# Tuning a minibinder against a fasciclin domain protein

The target is a fasciclin domain protein from Candidatus Prometheoarchaeum syntrophicum.

Target sequence: MNAFNLFLEGIEAVKLTEDLKDKGPFTIIAPVEEAIRKLPEKTIFKLFHDKEVLRKVFSNHILPGKHSSFDLSHRKSIPTLEGNMIEIFQNGEKIGSANILIKDILGTNGVIHIVDNLMVPDDVFDFQV

Starting binder: SEEEKEESREALRRQESVDEIVPLALKLFGIKSEEEIKAFEREYDRAKSKEDKIEALVDFLLS

Modelled complex:
Amino acid sequence: MNAFNLFLEGIEAVKLTEDLKDKGPFTIIAPVEEAIRKLPEKTIFKLFHDKEVLRKVFSNHILPGKHSSFDLSHRKSIPTLEGNMIEIFQNGEKIGSANILIKDILGTNGVIHIVDNLMVPDDVFDFQV
Amino acid sequence: SEEEKEESREALRRQESVDEIVPLALKLFGIKSEEEIKAFEREYDRAKSKEDKIEALVDFLLS
Repeated sequence: MNAFNLFLEGIEAVKLTEDLKDKGPFTIIAPVEEAIRKLPEKTIFKLFHDKEVLRKVFSNHILPGKHSSFDLSHRKSIPTLEGNMIEIFQNGEKIGSANILIKDILGTNGVIHIVDNLMVPDDVFDFQV
Repeated sequence: SEEEKEESREALRRQESVDEIVPLALKLFGIKSEEEIKAFEREYDRAKSKEDKIEALVDFLLS
């Protein structure tokens, strides 16, 4: 089915696609649909109806620069597009709260890594029911 | 480069299906012209095998 609908919807809603057209290279940390849908429905609603939260969460999934899995394995942390730092664990197999499922989908303008969890910044309020 | 293309082919071969990658490619690697996008879509829609789909997608991503 559509494995990235919510992720792409969020990226477009906060107009990150326009930044991606003008800038590069960058690394996209793309959560699978289930990574977002496993959140409580109330939490998903809050996420998509608060533009500040939506932008903070989704810009946390775009990294400046072309960072292969090899590059990630040699770092302890990496900045997001808006400057937040995300910690890298397990020799590059985990970025923030997310495990990398599929790595190194390369393009001329960047890299896509597919992950199993949504990476929520620490300064966003708790996503509880 | 041909090395990057092979790396991307290997990553995509690990997927059961690559159809879900198409919206990511179209939306996120946005330095492509409308003509290039339409050419990719025609090639991808014509593809009958997973390997042909991967080739179309890799050519689009790395062209």

The structures and binding effects described here, however plausible, are computed predictions rather than measurements.

## 1. L to Y at position 61

The binder's L61 makes a backbone-to-backbone hydrogen bond with target T108. With Y here, is predicted binding more or less avid?

Far less avid, it seems. The variant has no reliable placement on the target, perhaps because the large ring cannot fit where the backbones meet. L61 stays.

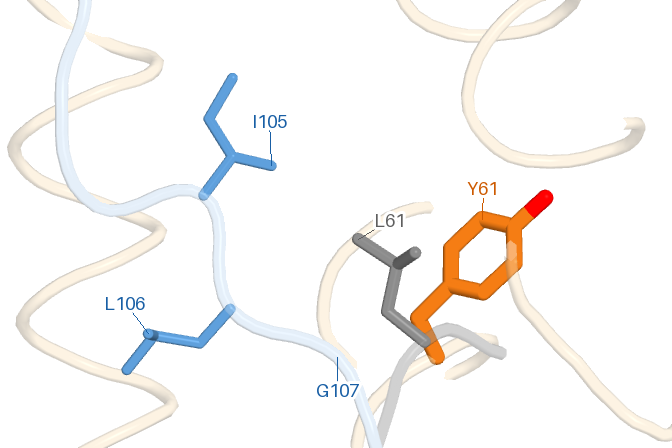
L to Y at position 61, with the old side chain gray, the new one orange, and target I105, L106 and G107 blue. Only one of the repeated predictions is pictured each time, with dashes for its possible hydrogen bonds; some don't hold up in repeat predictions, and the text doesn't count them.

## 2. G to P at position 30

In a binder loop, G30 only grazes target K21. Should we worry that P might wreck binding?

No, it is predicted to enhance it. P30 rests against target L20 and K21, although binder L28 loses target L20. Proline probably adds nonpolar contact while stiffening the loop. This variant becomes the baseline, the design that subsequent substitutions build on.

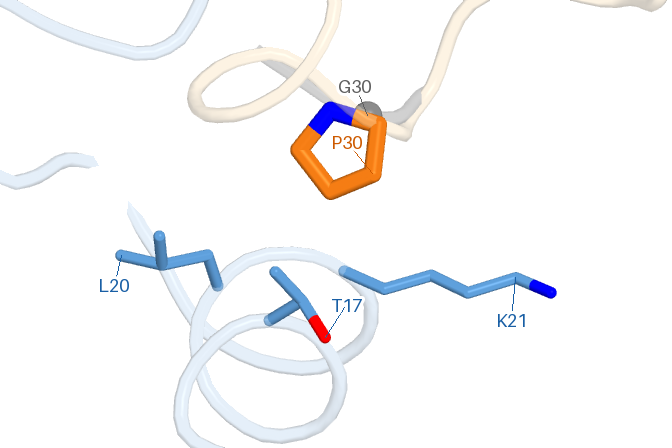
G to P at position 30, beside target T17, L20 and K21.

## 3. F to H at position 29

The binder's neighboring F29 lies against target G107, N109, G110 and I112. Does the H variant bind more tightly than the baseline?

No, about as tightly, by prediction. H29 merely brushes target T108 and N109, but binder L28 gains a backbone hydrogen bond to N109, one of several shifts that may compensate. F29 stays.

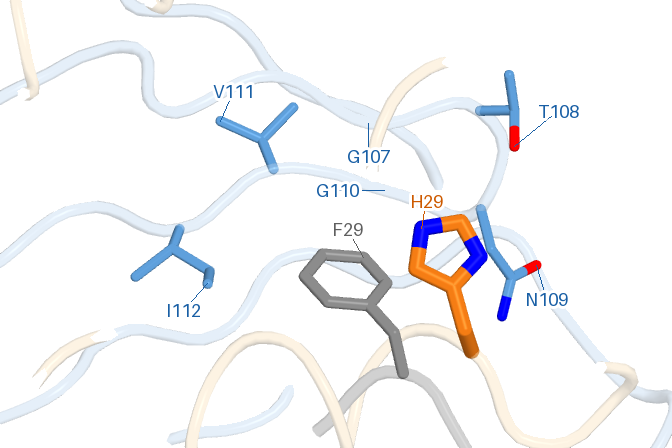
F to H at position 29, with target G107 through I112.

## 4. L to V at position 24

On the binder's second helix, L24 meets a hydrophobic patch of target F4, L8, A30 and I112. Does V make binding more or less avid?

Apparently neither; predicted binding looks unchanged. The shorter valine keeps F4 and L8, while binder I21 picks up target F4, possibly offsetting the lost reach. L24 is retained.

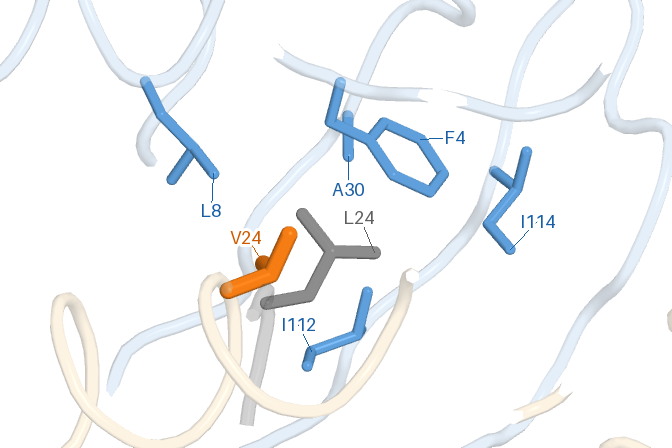
L to V at position 24, facing target F4, L8, A30 and I112.

## 5. L to V at position 28

One turn along, binder L28 touches target L8 and I28. Is there reason to fear that V will spoil binding?

No, the prediction leaves binding about where it was. V28 touches target I28 and I112, so either hydrophobic side chain appears to suit this patch. The baseline keeps L28.

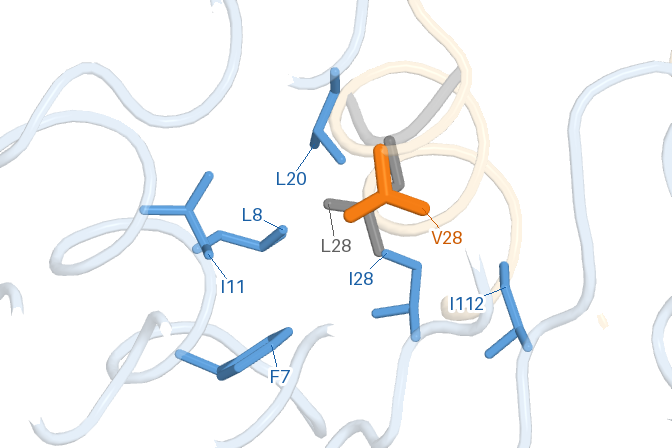
L to V at position 28, near target L8, I28 and I112.

## 6. I to Y at position 31

The binder's loop residue I31 leans on target N109. Does the Y variant hold on more tightly than the baseline?

No, its modelled grip is much the same. Y31 adds a hydrogen bond to the N109 backbone, but binder F29 loses its contact with that residue, which may cancel the gain. I31 stays.

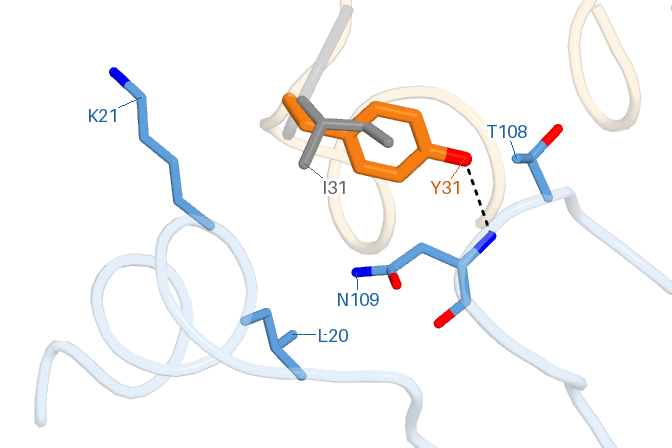
I to Y at position 31, near target T108 and N109.

## 7. I to A at position 21

I21, on the binder's second helix, only skims target I105 and I114. After substitution with A, is binding more or less avid?

Less avid, the prediction says. A21 has no lasting contact with the target. Isoleucine's bulk may help fill the hydrophobic interface or support the binder's fold, and it is kept.

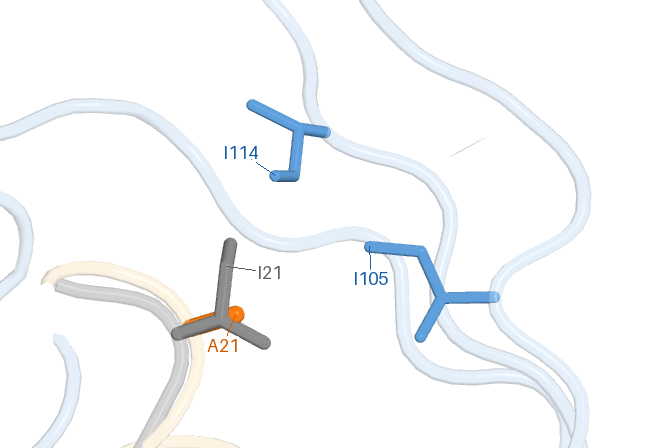
I to A at position 21, opposite target I105 and I114.

## 8. E to R at position 20

Binder E20 sits against target A3. Should reversing its charge with R worry us?

Yes, binding is predicted to worsen. R20 still touches A3, and small shifts elsewhere offer no clear explanation. A positive charge may be less welcome near the target's amino terminus. E20 remains.

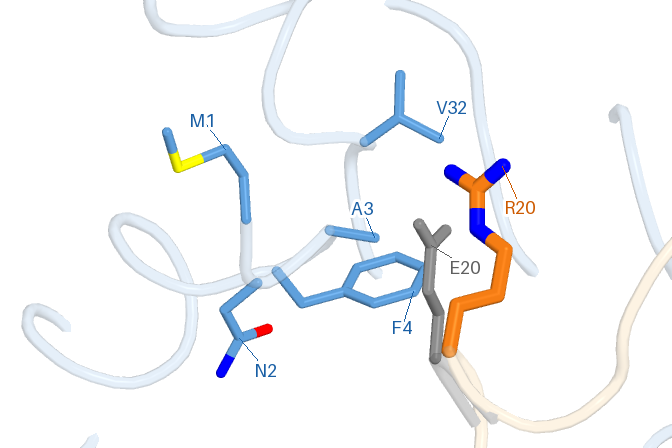
E to R at position 20, beside target M1, N2, A3 and F4.

## 9. L to N at position 62

On the binder's fourth helix, L62 covers target L106 and G107. Does the N variant bind more tightly than the baseline?

No, it is expected to bind about equally. The polar N62 makes only glancing contact, while binder I21 gains target F4 and I105. The leucine's contacts seem dispensable, but the baseline stands.

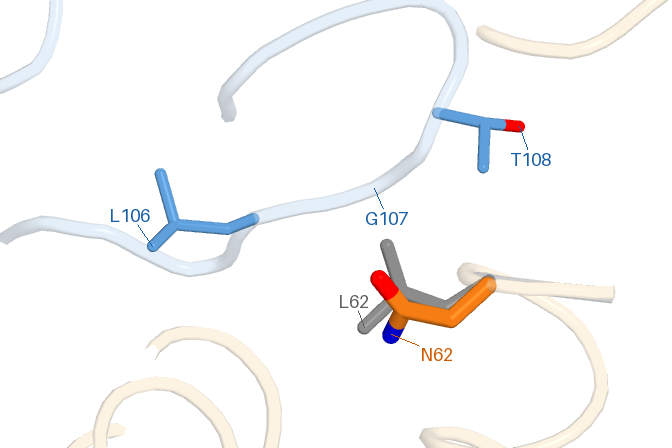
L to N at position 62, with target L106, G107 and T108.

## 10. E to Q at position 7, Q to V at position 15, S to T at position 49

Binder E7, on the first helix, touches target L106. In the binder's loops, Q15 meets target I102 and S49 has no stable partner on the target. With Q, V and T respectively, is binding more or less avid?

Far more avid, according to the prediction. Q7 keeps L106 and hydrogen-bonds to target D104, V15 still meets I102, and T49 remains uninvolved. Binder E20 also gains target M1, and binder I21 gains target F4.

Glutamine may relieve repulsion from the acidic D104, and valine may better match the nonpolar I102, but neither effect is isolated. All three substitutions enter the baseline.

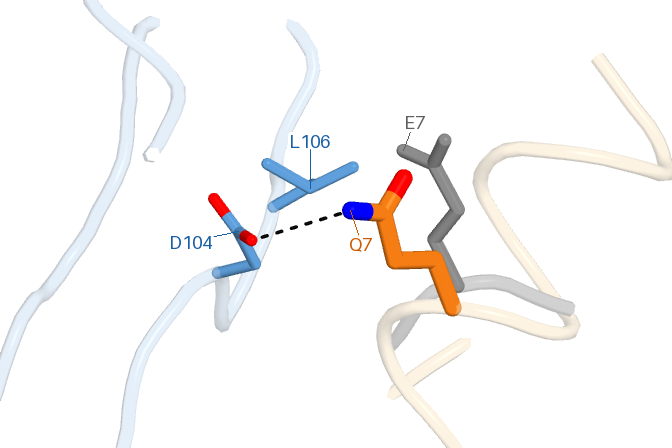
E to Q at position 7, beside target D104 and L106.

## 11. L to I at position 12, E to V at position 20, I to Y at position 21

Binder L12 touches target I105, binder E20 spans target M1, A3 and F4, and binder I21 meets target F4 and I105. Should we worry about changing them together?

Yes, binding is predicted to worsen sharply. I12 keeps I105, V20 loses F4, and Y21 adds target I114, while binder L24 loses target F7 and A30. The tyrosine might wedge the second helix away, though any of the three could be responsible. None is kept.

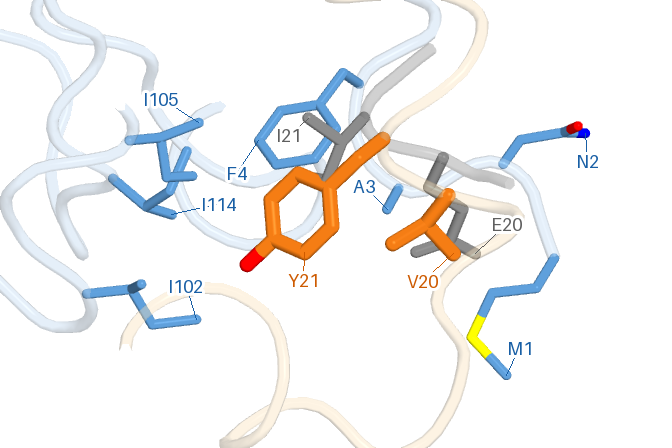
E to V at position 20 and I to Y at position 21, near target M1, A3, F4, I105 and I114.

## 12. S to L at position 63

The binder's terminal S63 hardly reaches target T108. Does the L variant bind more tightly than the baseline?

No, just about as tightly in the model. L63 likewise only brushes T108, probably too far out to bury its side chain. S63 stays.

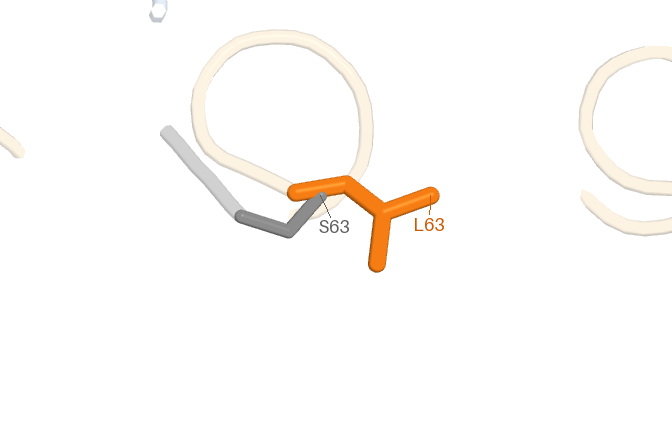
S to L at position 63, with no target residue close enough to draw.

## 13. L to I at position 61

Binder L61 hydrogen-bonds to target T108, backbone to backbone. With I in its place, is binding more or less avid?

Apparently neither; computed binding holds steady. I61 preserves the bond and adds contact with target L106 and G107. Unlike tyrosine, isoleucine matches leucine's size, which may explain why it is tolerated. The baseline keeps L61.

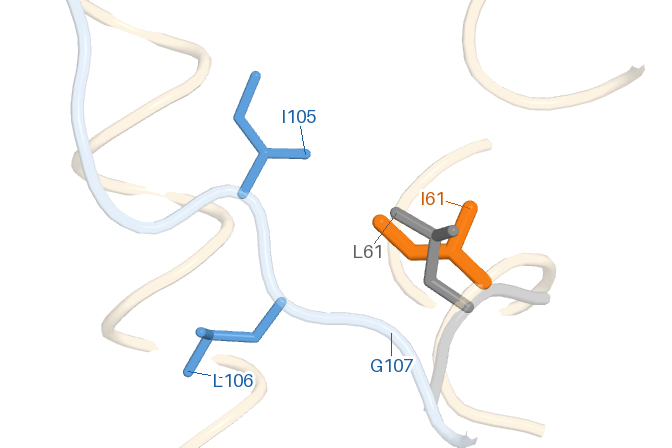
L to I at position 61, alongside target I105, L106 and G107.

## 14. V to W at position 15, L to H at position 24, L to H at position 62

Binder V15 touches target I102, binder L24 nestles among target F4, F7, L8, A30 and I112, and binder L62 covers target L106 and G107. Is this combination cause for concern?

Yes, predicted binding is far weaker. W15 reaches more of the target and H62 hydrogen-bonds to the L106 backbone, but H24 loses A30 and I112, and binder Q7 loses target D104. Burying a polar histidine at position 24 is a plausible cost, though the effects cannot be separated. The variant is dropped.

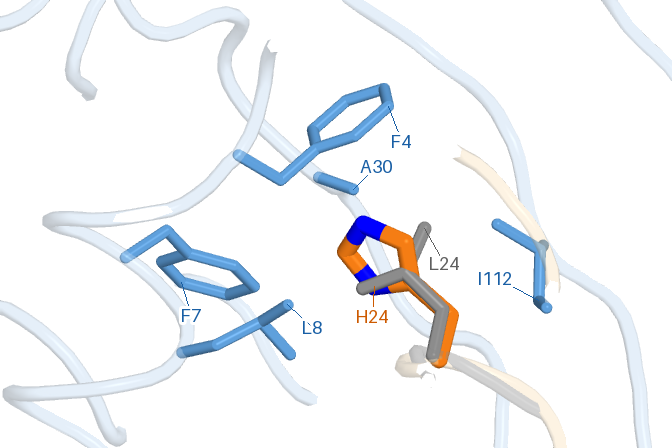
L to H at position 24, among target F4, F7, L8, A30 and I112.

## 15. S to K at position 8

S8, on the binder's first helix, hydrogen-bonds to the backbone of target L106. Does the K variant bind more tightly than the baseline?

No, far less tightly, by prediction, and no trustworthy bound arrangement emerges. Lysine is probably too long to fit here or reproduce serine's close hydrogen bond. S8 stays.

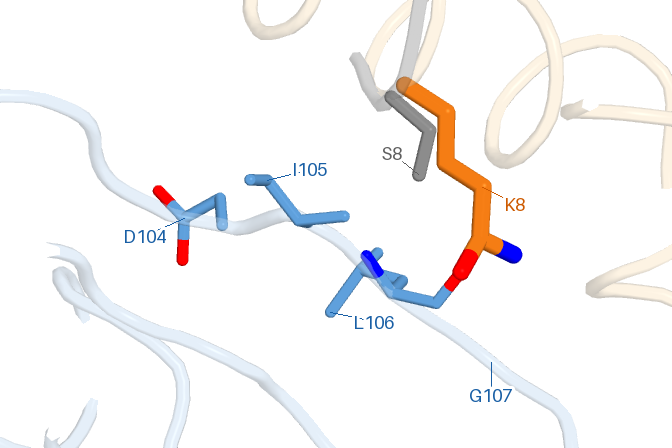
S to K at position 8, facing target D104 through G107.

## 16. E to Q at position 4

Binder E4 forms a salt bridge with target K66 and touches target L106. Does Q make binding more or less avid?

Neither, the prediction suggests. Q4 keeps L106 and gives up the salt bridge, which may be worth little because water competes for both charges. E4 is retained.

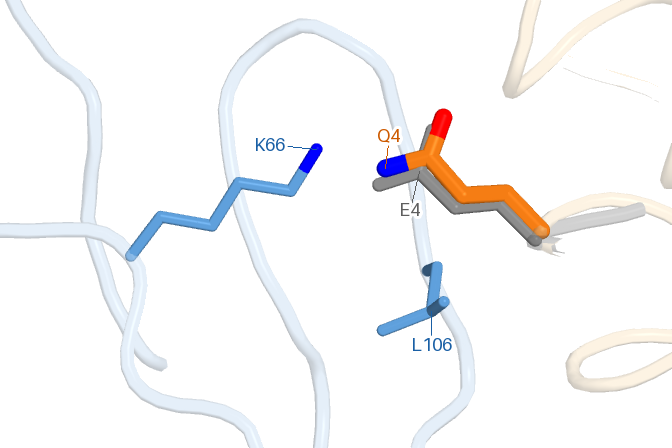
E to Q at position 4, with target K66 and L106.

## 17. L to Q at position 12

On the binder's first helix, L12 presses against target I105. Should we worry that Q might damage binding?

Yes, binding is expected to weaken. Q12 only grazes I105, and binder E20 and I21 lose target M1 and F4 respectively. A polar amide is likely a poor partner for this hydrophobic surface, and L12 stays.

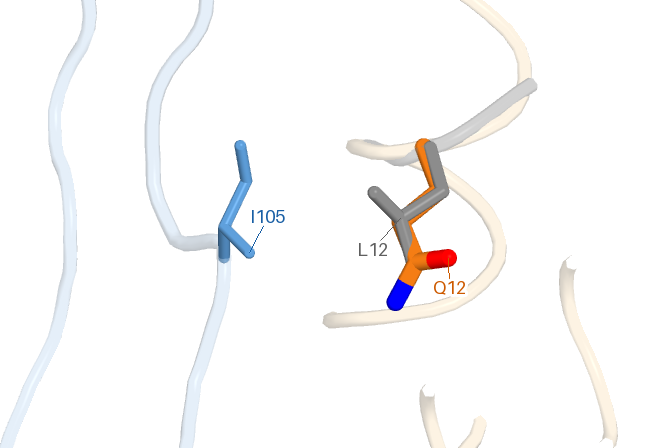
L to Q at position 12, next to target I105.

## What this target wants from a binder

The best design overall is variant 10: SEEEKEQSREALRRVESVDEIVPLALKLFPIKSEEEIKAFEREYDRAKTKEDKIEALVDFLLS

It carries E to Q at position 7, Q to V at position 15, G to P at position 30 and S to T at position 49. Its interface is confidently modelled, and its predicted binding is far better than the starting design's.

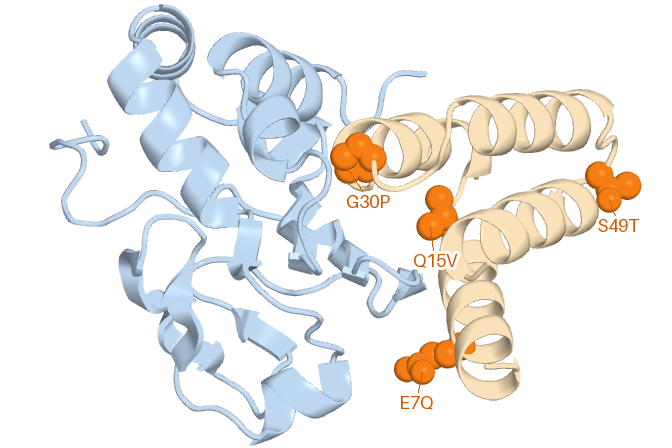
The final complex, with the target pale blue, the binder pale orange and the substituted side chains as orange spheres.

The predictions favor a close fit along the target from I102 to T108. That means a small hydrogen-bonding serine at binder position 8, a hydrophobic residue at 12, and leucine or isoleucine at 61. A neutral amide at 7 and valine at 15 are favored too, though only as a package with T49.

Against the target's hydrophobic face around F4, L8, I28 and I112, they favor aliphatic binder side chains: isoleucine at 21, and leucine or valine at 24 or 28. Glutamate fares better than arginine at 20, and proline better than glycine in the loop at 30. Binder positions 4, 29, 31, 62 and 63 tolerate the single substitutions tried, without benefit.

The predictions argue against crowding the close backbone contacts with lysine at 8 or tyrosine at 61, shrinking 21 to alanine, or putting polar glutamine at 12. Tyrosine at 21 and histidine at 24 also deserve caution, although each appears only alongside other substitutions.